# Side-chain swaps in a minibinder against ArdA

## The starting complex

The starting design was an 81-residue helical minibinder, modelled with its first and third helices against a largely helical patch of the antirestriction protein ArdA from Bacillota. The structures and binding effects described here, however plausible, were computed and not measured.

Target sequence: MPHGAGNEGTPLGNELSEIQAKWFHNISDFFDHKDEIRYYDVPDSASLAEYLVMEEHRFGELPPELSNHIDFISYGHELEQSDEYLFTTSGVFRYQ

Starting binder sequence: MSEEARRRRERAVAEEAEPVVDEIAREYARGEGGAIERARRRLRRILIREGLESEMPELMMILMSFLPVRIARERRKRARQ

Here is the predicted structure of the unmutated complex.
């Protein structure tokens, strides 16, 4: 479940400076869009990739014959190249 | 207060805070003492003026979190001069 911005002691609260540095150069934009920030409690890009495919069904429900062969390390690397994700020690944030 | 009224007040705070954060970052980058305390005082005044004092801990944390990025930007500008 996504967490709202500004909550003390939450993963979002702990990473506010990194989030703002990456996506929000004005304070107004942050307040207007902070509810659009999503949080994934995963440790790395491969884990994020697996979650997006297997739990969020980014590519729909896949039969095991296909899903068992997905290279989540490689897909995770693509996610790292995207400006949509911020990987932190507290987990992964998504904006857009 | 309704959620939309709250969002409008937060937007007003953000607009008023923007130049304060920029000015404080310049002061801090110049080495002026007391810049962080002045930031807290000025931002608190804005929050009170806009009726958001009850949200002070969270909103102050958010507003102050912009300072490190702005200070770094000011330091890069000075290093180029």
């Amino acid at each position: 479940m996504p967490h709202g911005a500004g909550n003390e002691g939450t993963p979002l609260g702990n990473e506010l400076s990194e989030i703002q540095a990456k996506w929000f150069h004005n304070i107004s934009d942050f307040f207007d869009h902070k509810d659009e920030i999503r949080y994934y409690d995963v440790p790395d890009s491969a884990s994020l990739a697996e979650y997006l495919v297997m739990e969020e069904h980014r590519f729909g429900e896949l039969p095991p014959e296909l899903s068992n062969h997905i290279d989540f390390i490689s897909y995770g690397h693509e996610l790292e190249q995207s400006d949509e994700y911020l990987f932190t020690t507290s987990g992964v944030f998504r904006y857009q | 207060m309704s959620e939309e009224a709250r969002r409008r007040r937060e937007r007003a705070v953000a607009e008023e805070a923007e130049p304060v954060v920029d000015e404080i970052a310049r002061e801090y980058a110049r080495g002026e003492g007391g810049a962080i305390e002045r930031a807290r005082r000025r931002l608190r005044r804005i929050l009170i003026r806009e009726g958001l004092e009850s949200e002070m801990p969270e909103l102050m944390m958010i507003l102050m979190s912009f300072l490190p990025v702005r200070i770094a930007r000011e330091r890069r500008k000075r290093a180029r001069q």

The binder's Ala14, Val21, Leu59, Ile62, Leu63 and Phe66 covered a hydrophobic surface formed by ArdA Ile27, Phe30 and Phe31. Along helix 3, Met61 and Ser65 rested on ArdA Leu16, and Val69 on ArdA Ala21. Polar contacts bordered this core: Arg11 formed a salt bridge with ArdA Asp32, Ser65 hydrogen-bonded to ArdA Ser17 and Gln20, and Glu18 and Arg70 bonded to the target backbone at Ile27 and His25, respectively.

In each round, a script applied one or two swaps to the best design so far, called the incumbent. Residues belong to the binder unless attributed to ArdA or the target.

## Helix 1 and the scaffold beside it

Round 1 put glutamine in place of Glu18, and the resulting interface was predicted to bind better. Gln18 kept the packing and backbone hydrogen bond with ArdA Ile27, though it no longer lay against ArdA Asn26. On helix 3, the backbones of Ile62 and Phe66 gained hydrogen bonds to ArdA Gln20, while Ser65 lost its own. A neutral amide may have been cheaper to bury beside the hydrophobic patch than a carboxylate. This variant became the incumbent.

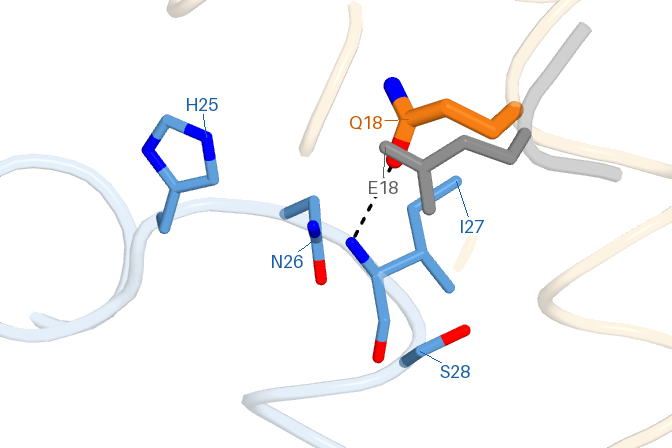
Glutamine (orange) in place of Glu18 (gray), with ArdA His25, Asn26, Ile27 and Ser28 in blue. Only one of the repeated predictions is pictured each time, with dashes for its possible hydrogen bonds; the text counts only contacts that most of the models share.

Round 2 combined lysine in place of Arg7 with valine in place of Leu47. In simulations of the complex, the variant was predicted to bind about as favorably as the incumbent. Neither position 7 on helix 1 nor position 47 on helix 2 held a lasting contact with ArdA, before or after. These conservative swaps were not retained.

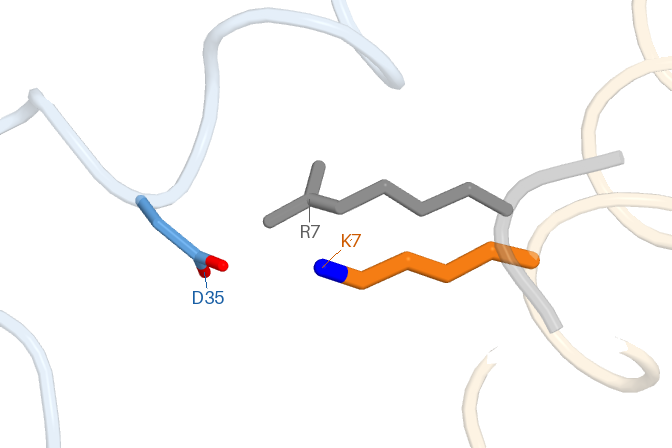
Lysine in place of Arg7, with ArdA Asp35.

In round 3, with histidine in place of Glu50, the model expected binding to hold. Neither side chain at this helix 2 position engaged the target consistently, which probably explained why removing the negative charge mattered so little. The incumbent stood.

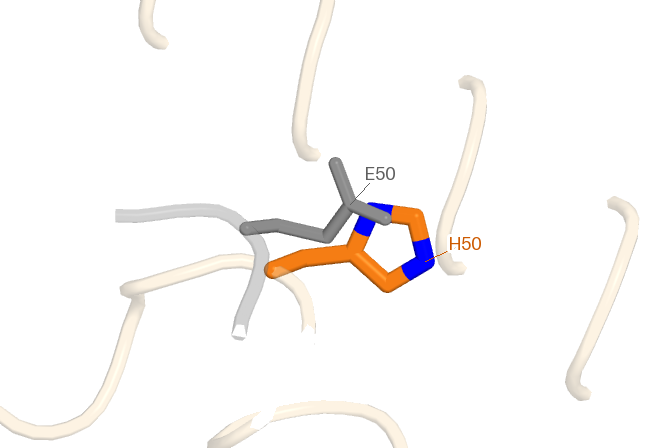
Histidine in place of Glu50, with no target residue near enough to draw.

Round 4 introduced tryptophan in place of Ala14, and predicted binding dropped sharply. The alanine on helix 1 had nestled against ArdA Ile27, Ser28 and Phe31, whereas the variant could not be placed reliably on the target. A space suited to a methyl group probably could not accept an indole ring without forcing the proteins apart. Ala14 was kept.

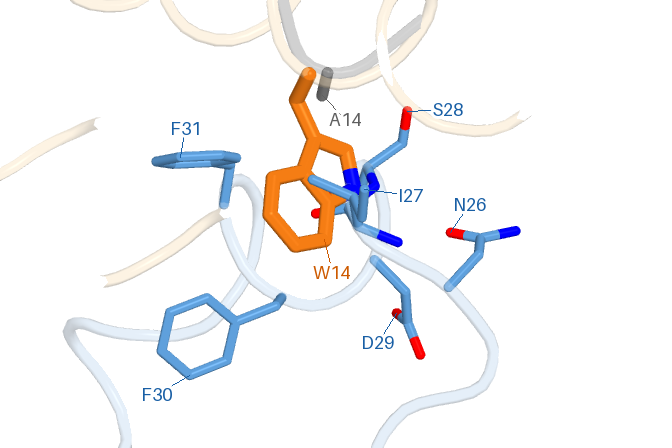
Tryptophan in place of Ala14, overlaid on the earlier design's pose, with ArdA Asn26, Ile27, Ser28, Asp29, Phe30 and Phe31.

Round 5 tested leucine in place of Ala17, which, according to the model, probably lowered affinity by a wide margin. Ala17, one helical turn from Ala14, had only grazed ArdA Ile27, yet the leucine variant yielded no trustworthy bound arrangement. The light contact may have marked a narrow gap with no room for a branched side chain. The swap was discarded.

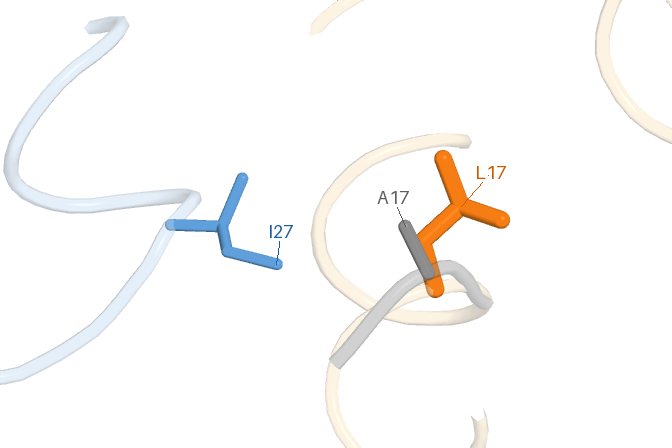
Leucine in place of Ala17, with ArdA Ile27.

## Helix 3 along the target's Leu16 to Ala21

Round 6 paired asparagine in place of Asp22 with arginine in place of Met61, and the modelled interface bound worse. Position 22 on helix 1 had no stable target contact in either form. Met61 had packed against ArdA Leu16, but Arg61 only brushed ArdA Gly13 and Leu16. ArdA Gln20 also lost its bonds to the Ile62 and Phe66 backbones and returned to Ser65. Trading a hydrophobic contact for a charged group was a plausible cause, although the two swaps were not separated. Neither was kept.

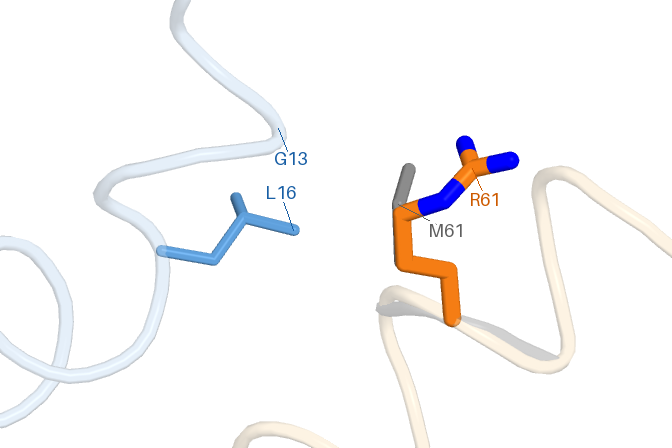
Arginine in place of Met61, with the old binder overlaid on the new pose beside ArdA Gly13 and Leu16.

Round 7 brought histidine in place of Arg11 and tyrosine in place of Val69. This variant was predicted to bind less favorably than the incumbent. Arg11 by then made only glancing contact with ArdA Asp32, and His11 lightly touched ArdA Ser28 and Asp32. Val69 had rested on ArdA Ser17 and Ala21, whereas Tyr69 kept only the latter, and the Ile62 backbone lost its bond to ArdA Gln20. The ring may have fitted this surface less well than compact valine, but the loss of arginine could also have contributed. Both swaps were dropped.

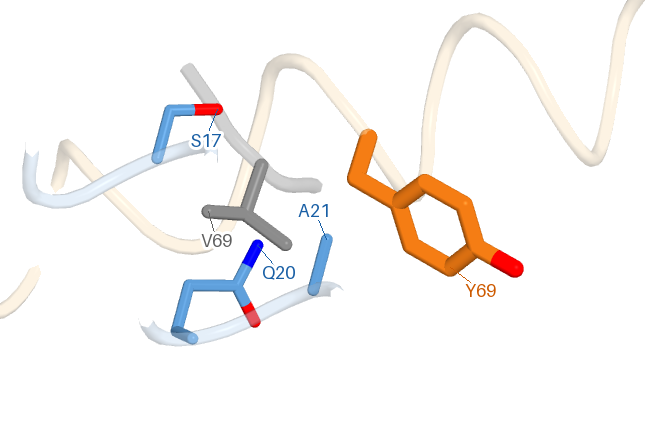
Tyrosine in place of Val69, with ArdA Ser17, Gln20 and Ala21.

For lysine in place of Pro68, in round 8, the model expected binding to rise. Proline had scarcely reached ArdA Ser17, and lysine packed against it. Nearby, Ser65 exchanged a bond from its own backbone to ArdA Ser17 for one to that residue's backbone, and regained its bond to ArdA Gln20. Proline lacks the amide hydrogen that a regular helix uses, so its removal may have helped helix 3 settle while lysine added reach. Lys68 joined Gln18 in the incumbent.

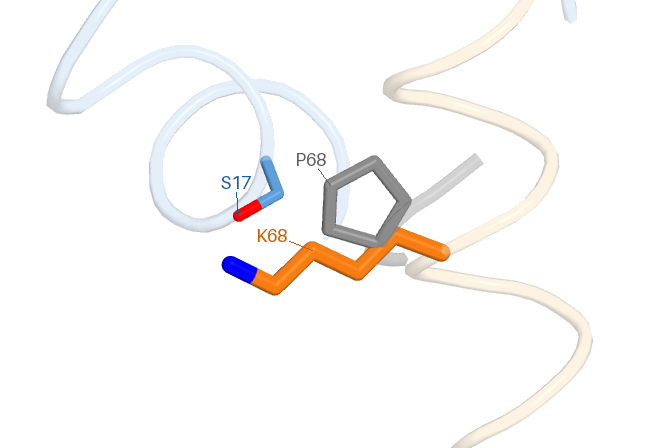
Lysine in place of Pro68, with ArdA Ser17.

## The hydrophobic core and its periphery

Round 9 put proline in place of Val21 and methionine in place of Phe66, and computed binding fell steeply. Val21 had contacted ArdA Ile27, while Phe66 had lain against ArdA Gln20, Asn26, Ile27 and Phe30. No dependable complex emerged for the variant. Proline could have distorted helix 1, and flexible methionine could have filled the aromatic site poorly, but their shares of the damage were unknown. The incumbent was unchanged.

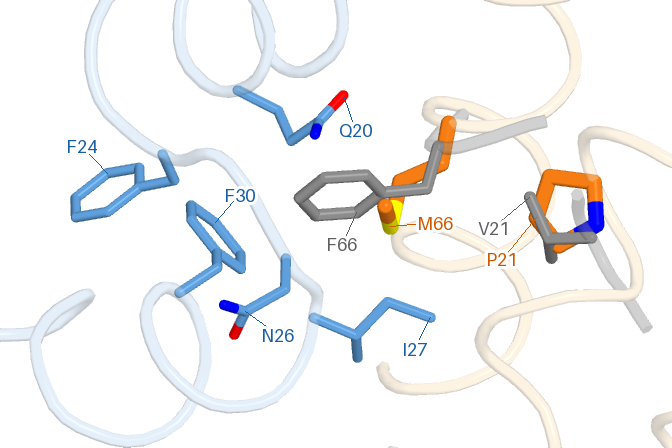
Methionine in place of Phe66 and proline in place of Val21, with ArdA Gln20, Phe24, Asn26, Ile27 and Phe30.

Round 10 tested glutamate in place of Ser54, which the model indicated probably did not alter affinity. This loop position formed no persistent contact with ArdA as either residue, so the added charge had no evident partner. Serine was retained.

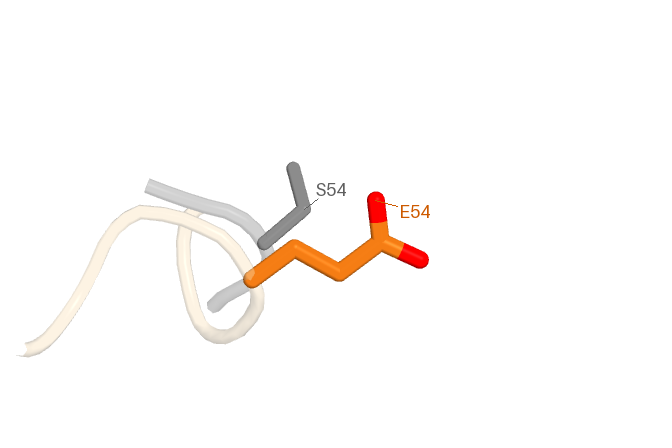
Glutamate in place of Ser54, with no target residue within drawing range.

Round 11 combined aspartate in place of Glu10 with valine in place of Phe66, giving an interface predicted to bind far worse. Glu10 on helix 1 had only skimmed ArdA Phe31 and Lys34, whereas Phe66 had been central, and the variant's position on the target was left uncertain. Valine is much smaller than phenylalanine and less suited to a helix. Together with round 9, this suggested a need for the ring at position 66, although neither round isolated it. Both swaps were rejected.

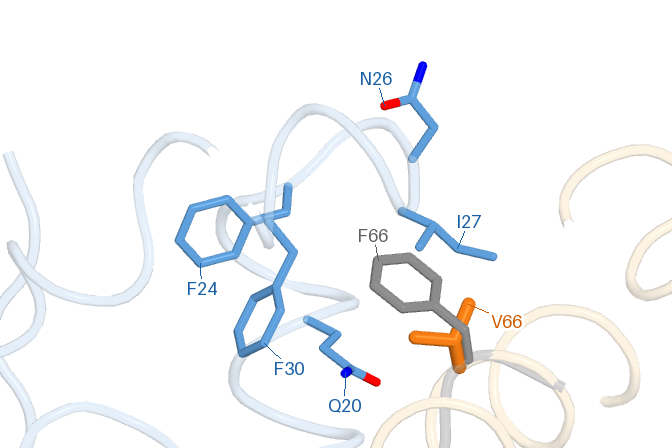
Valine in place of Phe66, overlaid on the earlier design's pose, with ArdA Gln20, Phe24, Asn26, Ile27 and Phe30.

Round 12 returned to lysine in place of Arg7, this time alone. The modelled variant bound about as favorably as the incumbent. As in round 2, the positive charge was preserved and neither residue engaged ArdA steadily. Arg7 stayed.

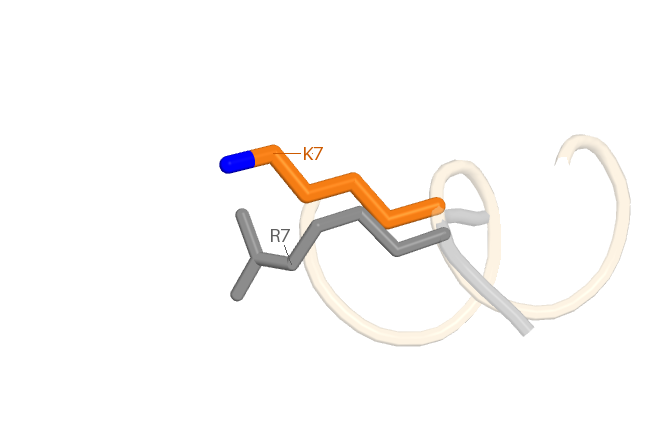
Lysine in place of Arg7, with no target residue close enough to show.

With aspartate in place of Glu58, in round 13, binding was expected to hold. Glu58 on helix 3 had sat near the similarly charged ArdA Glu8, and the shorter aspartate made no regular target contact. Any repulsion it relieved was apparently too weak to matter, and the swap was not adopted.

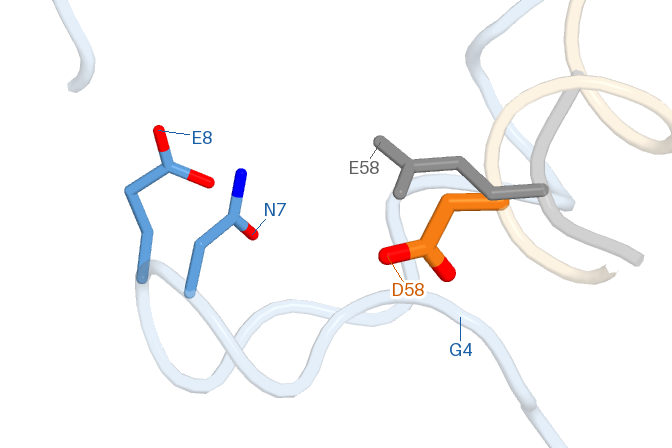
Aspartate in place of Glu58, with ArdA Gly4, Asn7 and Glu8.

## The target's Phe24 to Asn26 loop and the adjoining helix

Round 14 introduced alanine in place of Glu4 and glutamine in place of Arg70, and predicted binding rose. Position 4 on helix 1 had no sustained target contact in either design. Arg70 had hydrogen-bonded to the backbone of ArdA His25, and Gln70 gave this up without finding another partner. However, Phe66 gained packing against ArdA Phe24 and His25 while leaving ArdA Phe30, and Val69 gained contact with ArdA Gln20. Removing the long arginine may have let the ring settle against the target loop, though a contribution from helix-favoring Ala4 could not be excluded. Both swaps entered the incumbent.

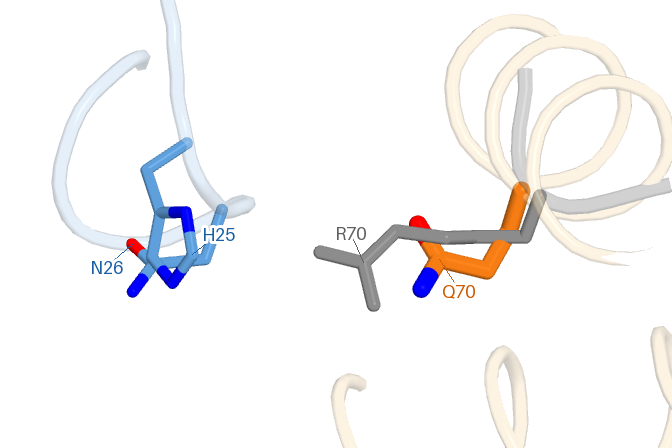
Glutamine in place of Arg70, with ArdA His25 and Asn26.

Round 15 paired methionine in place of Glu10 with aspartate in place of Glu58. By the model's estimate, affinity was probably unaltered. Met10 packed against ArdA Phe31, where glutamate had only brushed ArdA Phe31 and Lys34. Meanwhile, position 58 lost a faint contact with ArdA Thr10, and Val69 no longer rested on ArdA Gln20. These changes either offset one another or were individually minor. Neither swap was carried forward.

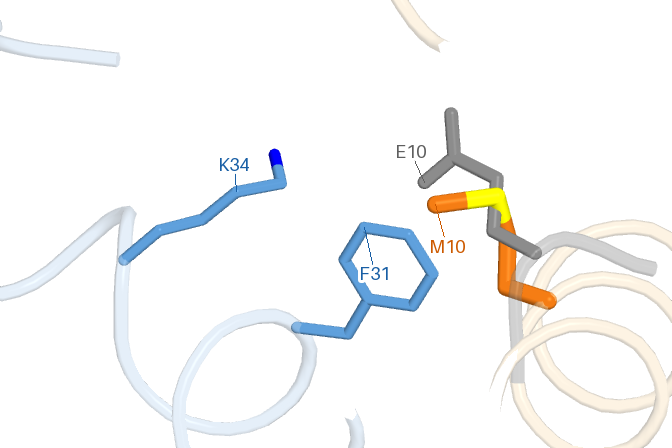
Methionine in place of Glu10, with ArdA Phe31 and Lys34.

Round 16 put tyrosine in place of Phe66, and the computed interface bound worse. Tyr66 retained the backbone bond to ArdA Gln20 and the packing against ArdA Gln20, Asn26 and Ile27. It added hydrogen bonds to the target backbone at Phe24, His25 and Asn26, but no longer packed against the first two. A bond that Lys68 made to ArdA Asn14 in the incumbent also disappeared, as did the contact of Val69 with ArdA Gln20. The new bonds may not have repaid the cost of stripping water from the hydroxyl and disturbing the ring's fit. Phenylalanine was kept.

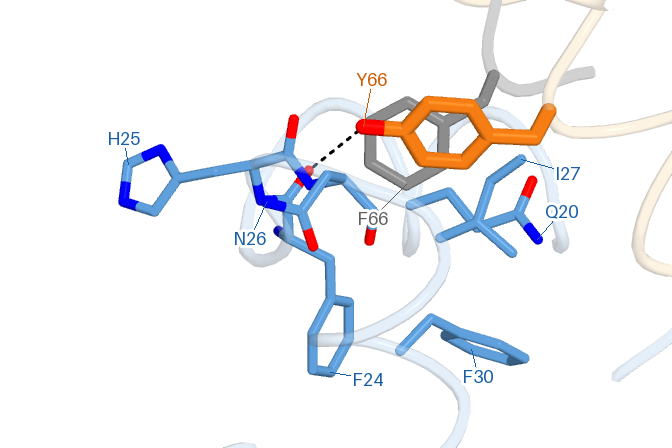
Tyrosine in place of Phe66, with ArdA Gln20, Phe24, His25, Asn26, Ile27 and Phe30.

Round 17 tested proline in place of Glu15, and simulations predicted that the variant would bind about as well as the incumbent. A marginal contact with ArdA Ser28 vanished, Ala14 lost its packing against ArdA Phe31, Lys68 lost its bond to ArdA Asn14, and Glu3 approached the like charge of ArdA Asp35. The contacts did not explain why these changes and a proline within helix 1 were tolerated. The incumbent remained.

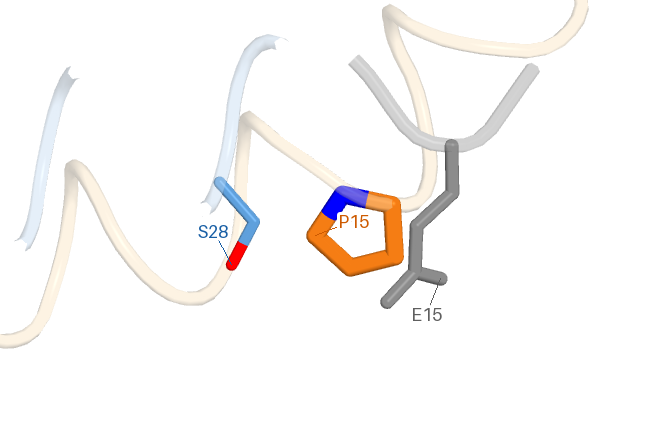
Proline in place of Glu15, with ArdA Ser28.

## The interface as a whole

The best design was the incumbent from round 14, carrying alanine in place of Glu4, glutamine in place of Glu18, lysine in place of Pro68 and glutamine in place of Arg70. It was predicted to bind far better than the starting design, with a confidently modelled interface.

Final binder sequence: MSEAARRRRERAVAEEAQPVVDEIAREYARGEGGAIERARRRLRRILIREGLESEMPELMMILMSFLKVQIARERRKRARQ

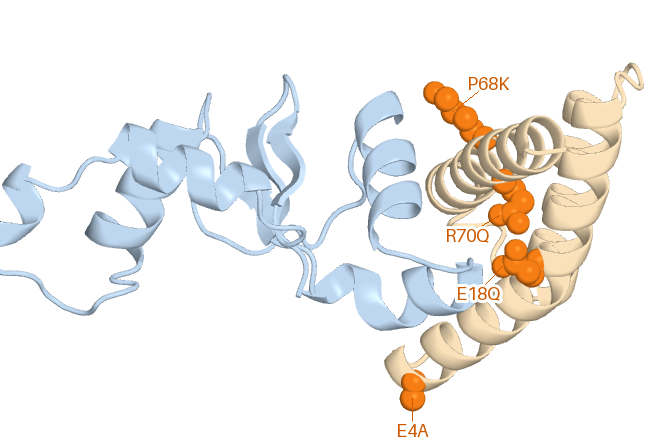
The final complex, with ArdA in pale blue, the binder in pale orange and the side chains that differ from the start as orange spheres.

The predictions favored a close hydrophobic fit over ArdA Ile27, Phe30 and Phe31, supplied by Ala14, Val21, Leu59, Ile62 and Leu63. They preferred small side chains at positions 14 and 17, and phenylalanine at position 66, lying between ArdA Gln20 and the target's Phe24 to Ile27 stretch. Methionine at 61 and compact valine at 69 also appeared preferable, on the weaker evidence of paired swaps.

Around this core, the predictions favored neutral glutamine at 18, bonded to the backbone of ArdA Ile27, and lysine over proline at 68, near ArdA Asn14 and Ser17. The best design held ArdA Gln20 through Ser65 and the backbones of Ile62 and Phe66, and paired Arg11 with ArdA Asp32. It carried the shorter glutamine at 70, while Arg73 bonded to the backbone of ArdA Phe24 and His25.

The changes to avoid, on these predictions, were bulk where helix 1 approached ArdA Ile27 and replacement of Phe66, even by a tyrosine offering extra hydrogen bonds. Swaps confined to positions away from the interface generally left predicted binding where it was.